The target was a putative permease subunit of the TIGR03943 family from an unclassified Curtobacterium; the sequence used may represent a single domain. The binder was a 119-residue nanobody, numbered here sequentially along its chain. All structures and binding outcomes were computed, and none has been checked by experiment.

Target sequence: MGSASLSDATGAGAPVSLLGSESVDTSGYGVKDWAALIRQSTDTTALVGRELTLTGFVVPGSDDTFTLTRFVVSCCAVDAQPVGIGVTTDGTPPPENQWVRVEGALAANPDTSSDARLVIRAATVTRVGQPSDPYEY

Starting nanobody: QVQLAETGGGLVQPGGARTLSCAASESTIKFVKMGWYRQAPGKPRELVAEILNTRITKYGDSLKGRFTISRDNAANTVNLQMNNLAPEDTALYYCNAMRMRLGRVYDYWGQGTQVTVSS

Predicted starting complex, target first:
């Protein structure tokens, strides 16, 4: 519950709003948006349990994991950039490059040696076709 | 560790054609993106062409229609067919490949191969 007032103590402090979006409505979030939210959050325990549904392609990970991946195209970069979120699953991960829809919830990454603090604990992983527009913006 | 080796550069006459090829030293590493960039003297490096593991291609704005990128995932190679070359295409051409592992992006670059279009 630490909320230091910006007008107080440490003098000319930087009034930096480092938190990405407010936790209002994430129903429109893609892989890029969730990855950014996780990366920007200083306390990721607040995100644990958040339910999400995302579509992307599989990049293989360890035994029962994969990275759910999308390419992002922005106005400031000419070339596409990959973004991803780790996914843990009970079953065999889908094949490399398979497009999937993942339904699940954010969970603490059980691999404590990883820099990725959160992963998606998949409830379902459904194979889908590649979207007609495979990019996120 | 992973090394990218470009071949196919050299001197070419205006209107000519060239195929650049780039091979990765590790055939088992899967790249989510491979591509070609170029840098002319005094200019920033720019995208020539990229091809994603989803087989989607993208070209630099002024290059569409003259250049064609393709990749062979089994051989871990990426090729750039350049047609109707002009002096403005003179540059050092770099191979680029990206892999994603555990949410991290790893970016690899070749040494570059010079293409010179005689004036």
């Amino acid at each position: 519950m630490g909320s230091a007032s910006l007008s107080d103590a440490t003098g000319a402090g930087a009034p930096v709003s480092l938190l990405g979006s407010e936790s209002v409505d994430t129903s429109g979030y893609g892989v890029k948006d969730w990855a950014a939210l996780i990366r920007q959050s200083t306390d990721t325990t607040a995100l644990v349990g958040r339910e999400l549904t995302l579509t992307g392609f599989v990049v293989p990970g360890s035994d029962d994991t994969f990275t759910l991946t999308r390419f992002v195209v922005s106005c400031c970069a000419v070339d596409a950039q990959p973004v991803g979120i780790g996914v843990t699953t009970d079953g065999t991960p889908p094949p490399e490059n398979q497009w999937v829809r993942v339904e699940g919830a954010l969970a603490a990454n059980p691999d404590t040696s990883s820099d990725a603090r959160l992963v998606i604990r998949a409830a379902t992983v459904t194979r889908v076709g590649q979207p007609s527009d495979p990019y996120e913006y | 560790q992973v090394q990218l080796a470009e071949t196919g550069g050299g001197l070419v006459q205006p209107g000519g054609a060239r195929t650049l090829s780039c091979a990765a030293s590790e055939s088992t590493i899967k790249f989510v993106k491979m591509g070609w960039y170029r840098q002319a003297p005094g200019k920033p490096r720019e995208l020539v062409a990229e091809i994603l593991n989803t087989r989607i291609t993208k070209y630099g704005d002024s290059l569409k229609g003259r250049f064609t990128i393709s990749r062979d995932n089994a051989a871990n190679t990426v090729n750039l067919q350049m047609n109707n070359l002009a002096p403005e295409d003179t540059a050092l051409y770099y191979c680029n490949a990206m892999r994603m592992r555990l949410g991290r992006v790893y970016d690899y670059w070749g040494q570059g191969t010079q293409v010179t279009v005689s004036s």

The site on the target comprised strands bearing F57, T67, F71, P82, N97 and W99, bordered by loops carrying V78, D79, A80, E96, D115 and Y135. It thus combined nonpolar surface with scattered acidic groups. The starting nanobody met it with all three CDR loops and with framework residues Y37 and L47. Each variant was built on the running best and compared with it.

## Variant 1: position 98

According to the prediction, the variant with M to N at position 98 bound about as well as the running best, and it was not kept. In CDR3, both side chains rested against target P82, although binder M100 lost contact with target T69. This contact apparently did not require methionine's long nonpolar chain.

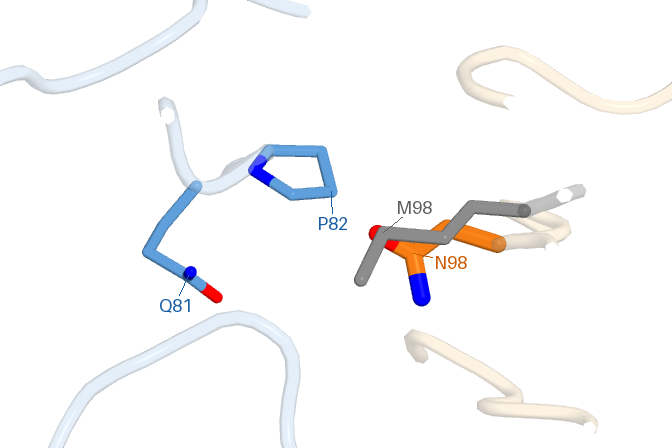
M to N at position 98 near target Q81 and P82, with the old side chain gray, the new one orange and target residues blue. Throughout, dashed lines are the polar contacts of just the one model drawn; a bond that most other predictions lack is treated as absent in the text.

## Variant 2: position 30

Following K to R at position 30, the modelled complex was about equally stable, so lysine stayed. This CDR1 residue lay against target E96, and arginine added a salt bridge to it. Such pairs often gain little where water competes for both charges.

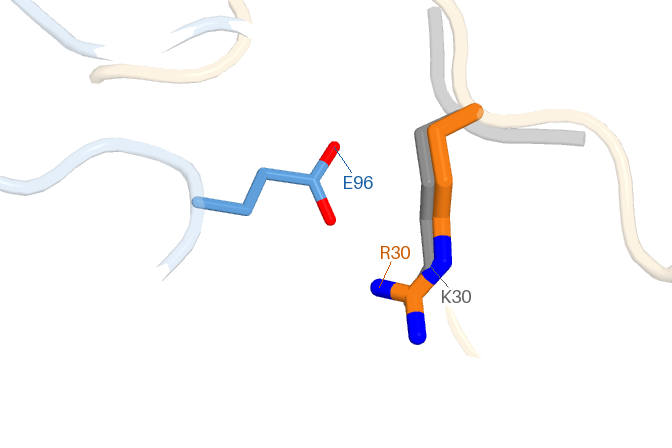
K to R at position 30, with target E96.

## Variant 3: positions 30, 33 and 102

Under K to F at position 30, K to L at position 33 and L to R at position 102, the predicted interface became weaker, and the edits were dropped. The variant could not be placed reliably. In CDR1, K30 had touched target E96 and K33 had paired with target D79, while L102 in CDR3 had only grazed target T67. Removing positive charge near acidic residues may have hurt, but no edit was isolated.

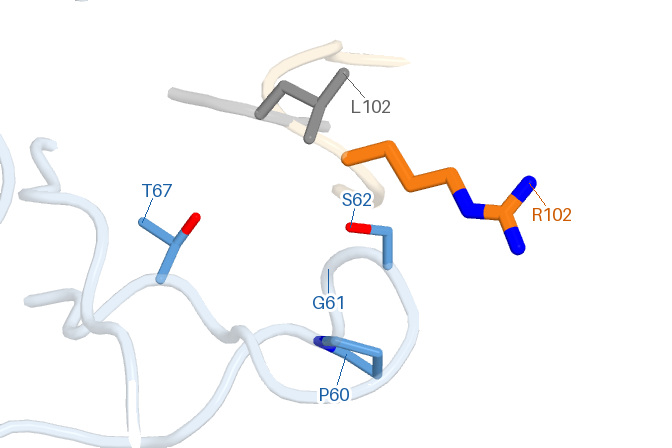
L to R at position 102, with target P60, G61, S62 and T67.

## Variant 4: position 33

The variant with K to S at position 33 was predicted to bind far worse than the running best and was discarded. Binder K33 had lain against target F71, formed a salt bridge with D79 and hydrogen-bonded to the A80 backbone. No dependable pose emerged for serine, which is short and uncharged. Lysine probably also offset the repulsion between binder E50 and nearby target D79.

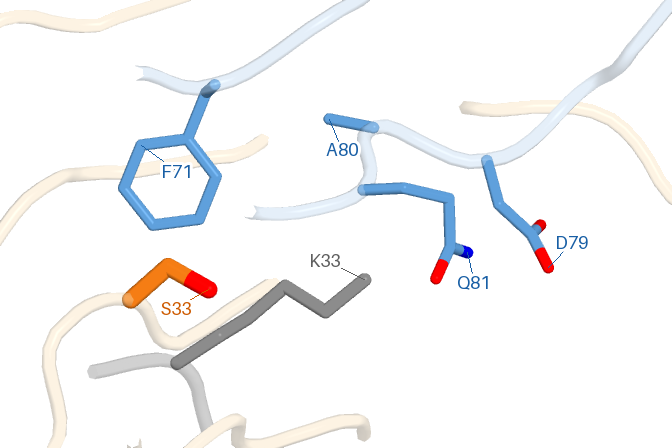
K to S at position 33, with target F71, D79, A80 and Q81.

## Variant 5: position 103

After G to A at position 103, the computed stability was essentially unchanged, and glycine was retained. This CDR3 residue had only brushed target T67. Alanine hydrogen-bonded to T67 through its backbone, while binder M100 lost contact with target V83, so gain and loss may have cancelled.

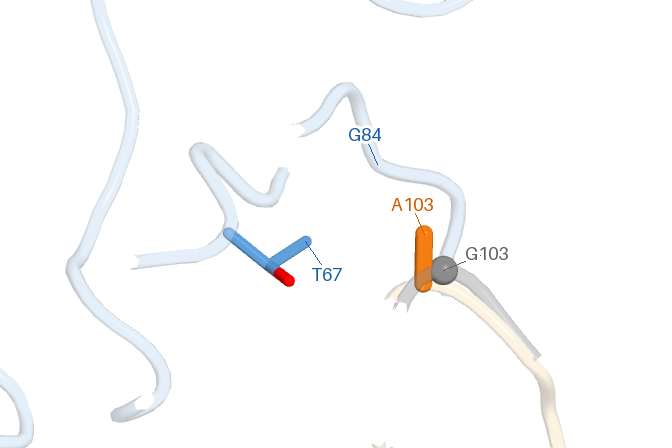
G to A at position 103, with target T67 and G84.

## Variant 6: positions 50, 52 and 104

With E to R at position 50, L to I at position 52 and R to G at position 104, the predicted interface became much weaker, and the set was abandoned. The variant's placement was uncertain. In CDR2, E50 had hydrogen-bonded to the target A80 backbone and L52 had contacted target F71 and Y135; R104 in CDR3 had paired with target D115. Reversing the charge beside target D79 might seem attractive, but it also put arginine near binder K33. The loss could not be assigned to one edit.

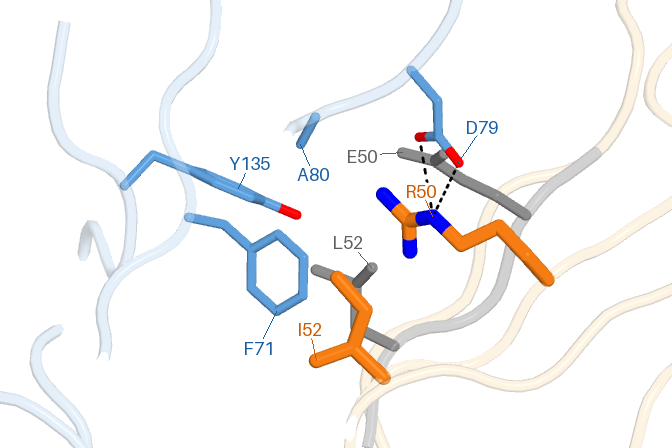
E to R at position 50 and L to I at position 52, with target F71, D79, A80 and Y135.

## Variant 7: position 30

According to the prediction, K to T at position 30 gave poorer binding than the running best, and it was not adopted. Lysine had reached target E96, whereas the threonine variant yielded no trustworthy pose. A short side chain may have been unable to reach the target from here.

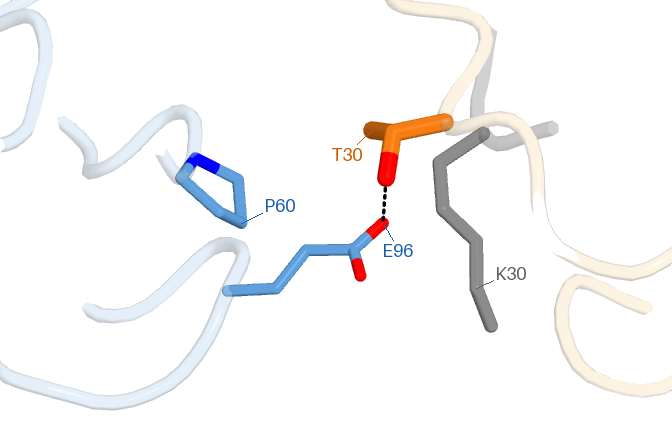
K to T at position 30, with target P60 and E96.

## Variant 8: position 105

Following V to F at position 105, the modelled complex was far less stable, so valine remained. It had sat in CDR3 against target P82, alongside binder V32, M98 and M100. The variant lacked a reliable pose, plausibly because an aromatic ring overfilled this shared space.

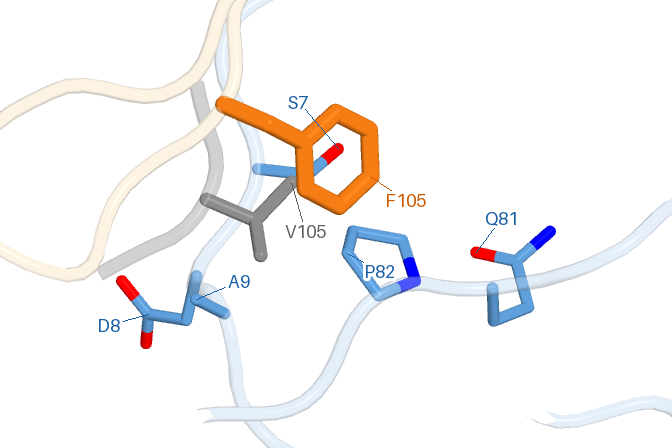
V to F at position 105, with target S7, D8, A9, Q81 and P82.

## Variant 9: position 52

Under L to Y at position 52, the interface was predicted to weaken, and the edit was set aside. Leucine had fitted against the rings of target F71 and Y135. No pose could be assigned with confidence for tyrosine, whose larger, rigid side chain may have suited that gap poorly.

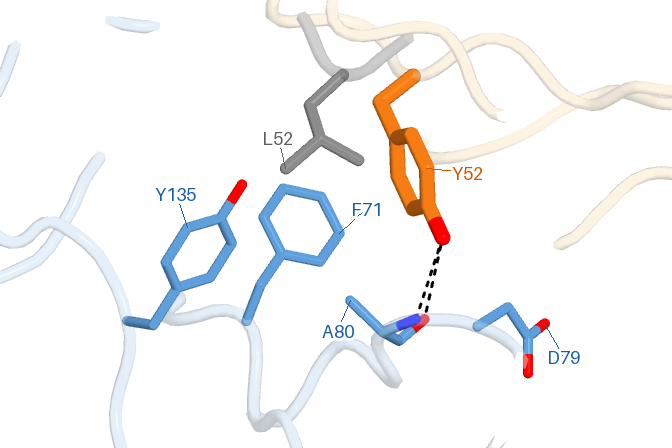
L to Y at position 52, with target F71, D79, A80 and Y135.

## Variant 10: position 100

The variant with M to L at position 100 was computed to bind worse than the running best and was not kept. Methionine had extended from CDR3 across target T67, T69, P82 and V83; the leucine variant had no well-defined placement. Since both are nonpolar, methionine's unbranched, flexible shape was the likelier advantage.

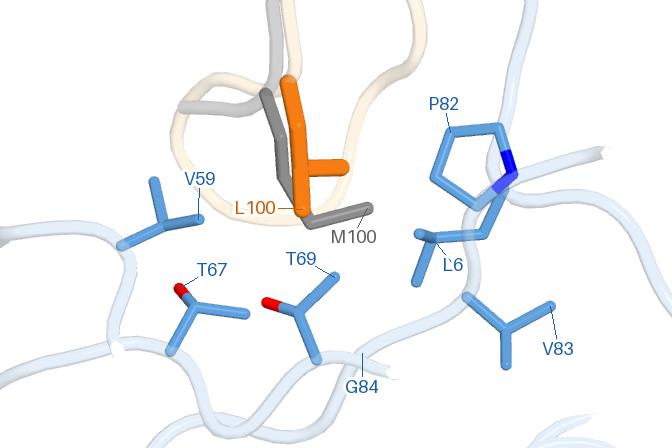
M to L at position 100, with target L6, V59, T67, T69, P82, V83 and G84.

## Variant 11: positions 32, 53 and 102

After V to T at position 32, N to K at position 53 and L to M at position 102, the predicted complex was much less stable, and none was carried forward. Binder V32 in CDR1 had contacted target F71 and P82, N53 in CDR2 had hydrogen-bonded to target N97, and L102 had been marginal. The new pose was unreliable. A hydroxyl on nonpolar surface or a long lysine beside N97 could each have been costly, but their effects were not separated.

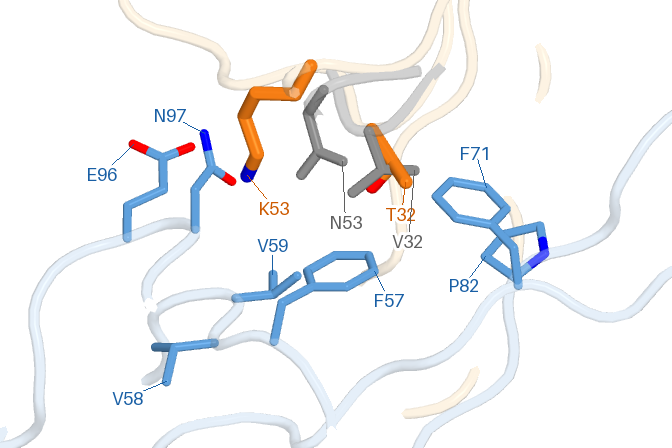
V to T at position 32 and N to K at position 53, laid onto the earlier pose, with target F57, V58, V59, F71, P82, E96 and N97.

## Variant 12: position 53

With N to S at position 53, the predicted interface became stronger, and this variant became the running best. Serine preserved hydrogen bonding to target N97 and added a bond through its own backbone, while neighboring binder T54 came into contact with N97. The smaller side chain probably let CDR2 settle closer.

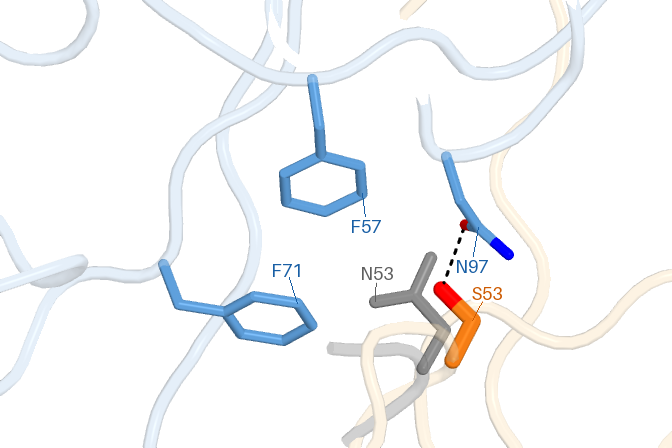
N to S at position 53, with target F57, F71 and N97.

## Variant 13: position 52

According to the prediction, the variant with L to V at position 52 bound worse than the running best, so leucine stayed. Both residues touched target F71, and the variant regained the salt bridge between binder K33 and target D79, which the running best's model lacked. These contacts did not explain the decline. Together with the tyrosine result, it suggested a preference for leucine's size and shape.

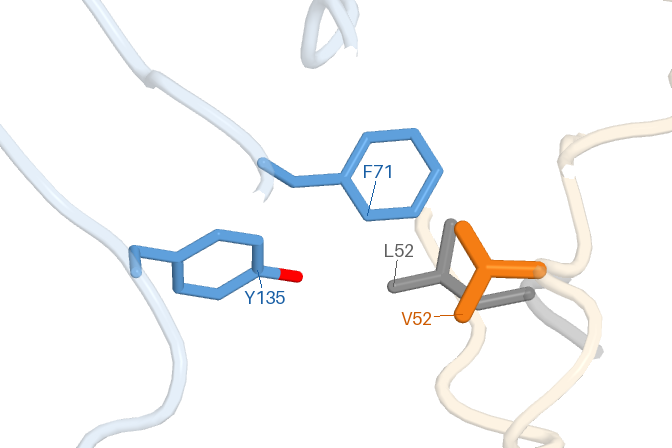
L to V at position 52, with target F71 and Y135.

## Variant 14: position 30

Following K to F at position 30, the modelled complex was far more stable, and the edit joined S53 in the running best. Lysine, by then salt-bridged to target E96, gave way to a ring lying against target P60; binder Y37 also stopped packing against target D79. Aromatic rings pair well with proline, and covering that surface may have outweighed the ion pair. The same edit had appeared in variant 3, but with other changes and without S53.

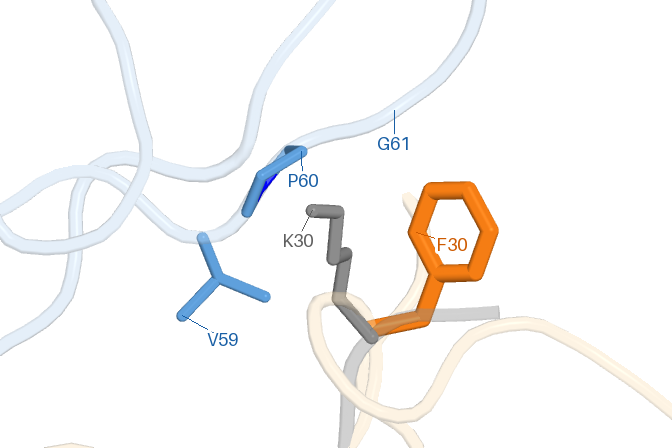
K to F at position 30, with the old binder laid onto the variant's pose and target V59, P60 and G61 drawn.

## Variant 15: position 30

Under F to R at position 30, the computed interface became weaker, and phenylalanine was retained. Arginine gave up target P60 and formed a salt bridge with E96. In this setting, the nonpolar contact again appeared to be worth more than the charge pair.

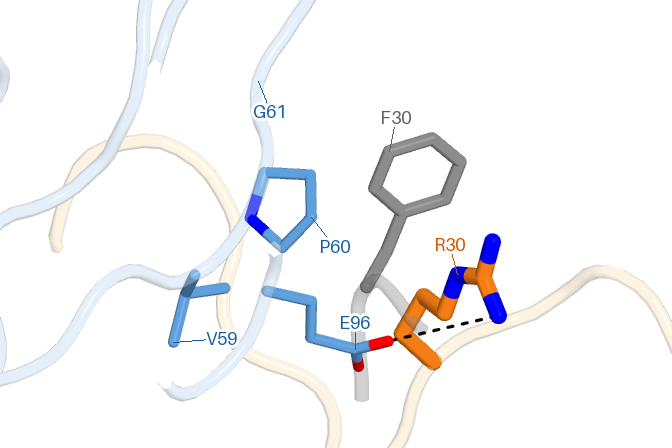
F to R at position 30, with target V59, P60, G61 and E96.

## Variant 16: position 104

The variant with R to I at position 104 was predicted to bind much like the running best and was not adopted. Isoleucine kept arginine's contacts with target D115 and A116 but lost its hydrogen bond to the D115 backbone, while binder M100 gained contact with target G84. Positive charge therefore seemed dispensable here.

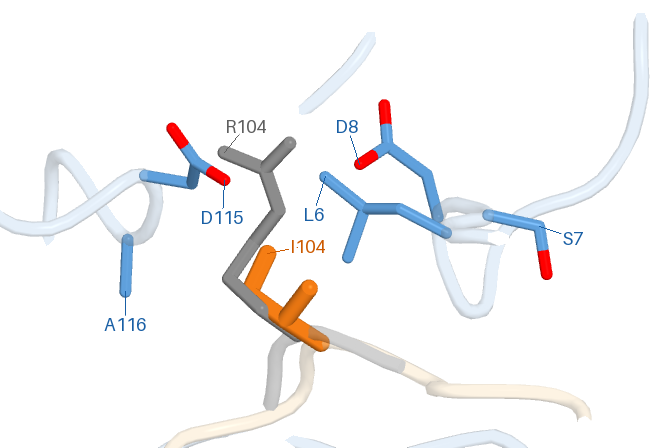
R to I at position 104, with target L6, S7, D8, D115 and A116.

## Variant 17: positions 30, 54 and 58

Following F to R at position 30, T to I at position 54 and K to R at position 58, the predicted complex was more stable, and all three edits were kept. Binder R30 exchanged target P60 for the E96 salt bridge. In CDR2, T54 had touched target F57, whereas I54 also reached F71 and W99, an aromatic patch suited to a nonpolar side chain. R58 kept lysine's hydrogen bond to the target V78 backbone and added hydrogen bonding and packing with Y135.

The pose also shifted: binder Y37 packed against target D79, L52 reached A80, and M100 traded T69 for V59. Because R30 alone had been unfavorable, the gain probably involved I54, R58 or both, though neither was tested separately.

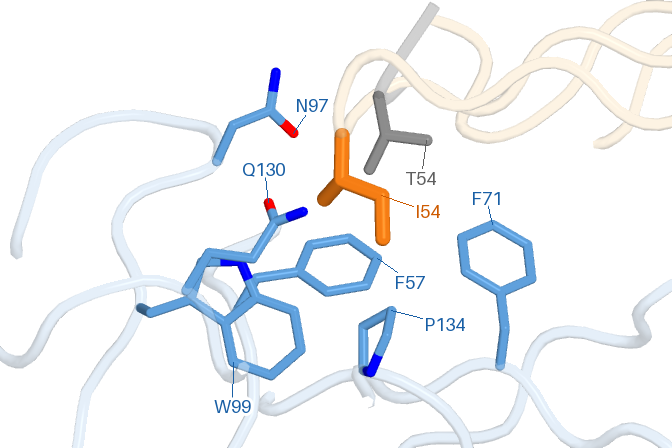
T to I at position 54, with target F57, F71, N97, W99, Q130 and P134.

## The resulting design

Variant 17 was the overall best, differing from the start by R30, S53, I54 and R58. It was predicted to bind far better than the starting nanobody, with a confidently modelled interface.

Final nanobody: QVQLAETGGGLVQPGGARTLSCAASESTIRFVKMGWYRQAPGKPRELVAEILSIRITRYGDSLKGRFTISRDNAANTVNLQMNNLAPEDTALYYCNAMRMRLGRVYDYWGQGTQVTVSS

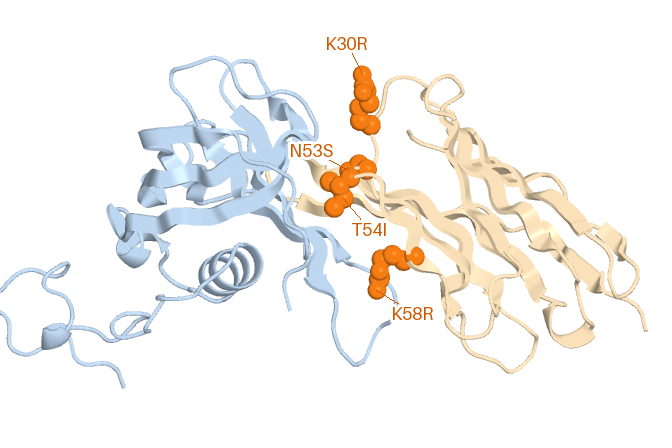
The final complex, with the target pale blue, the binder pale orange and side chains differing from the start as orange spheres.

## What the predictions favored

The predictions favored closely fitted nonpolar side chains over the target's strands: binder L52 against F71, and M100 and a compact V105 against P82. Around the target's V78 to A80 loop, they favored the long, positive binder K33, accompanied throughout by Y37, L47 and E50. A small S53 suited target N97. Binder I54 on the aromatic patch and R58 beside target Y135 were supported only as part of a combination.

Position 30 favored a side chain with reach, either phenylalanine toward target P60 or a long basic residue toward E96; phenylalanine was preferred in the single-edit comparisons. Positions 98, 103 and 104 tolerated the single edits tried. The changes to avoid, by these predictions, were shortening position 30 or 33, enlarging or shrinking L52, branching position 100 and placing a bulky ring at position 105.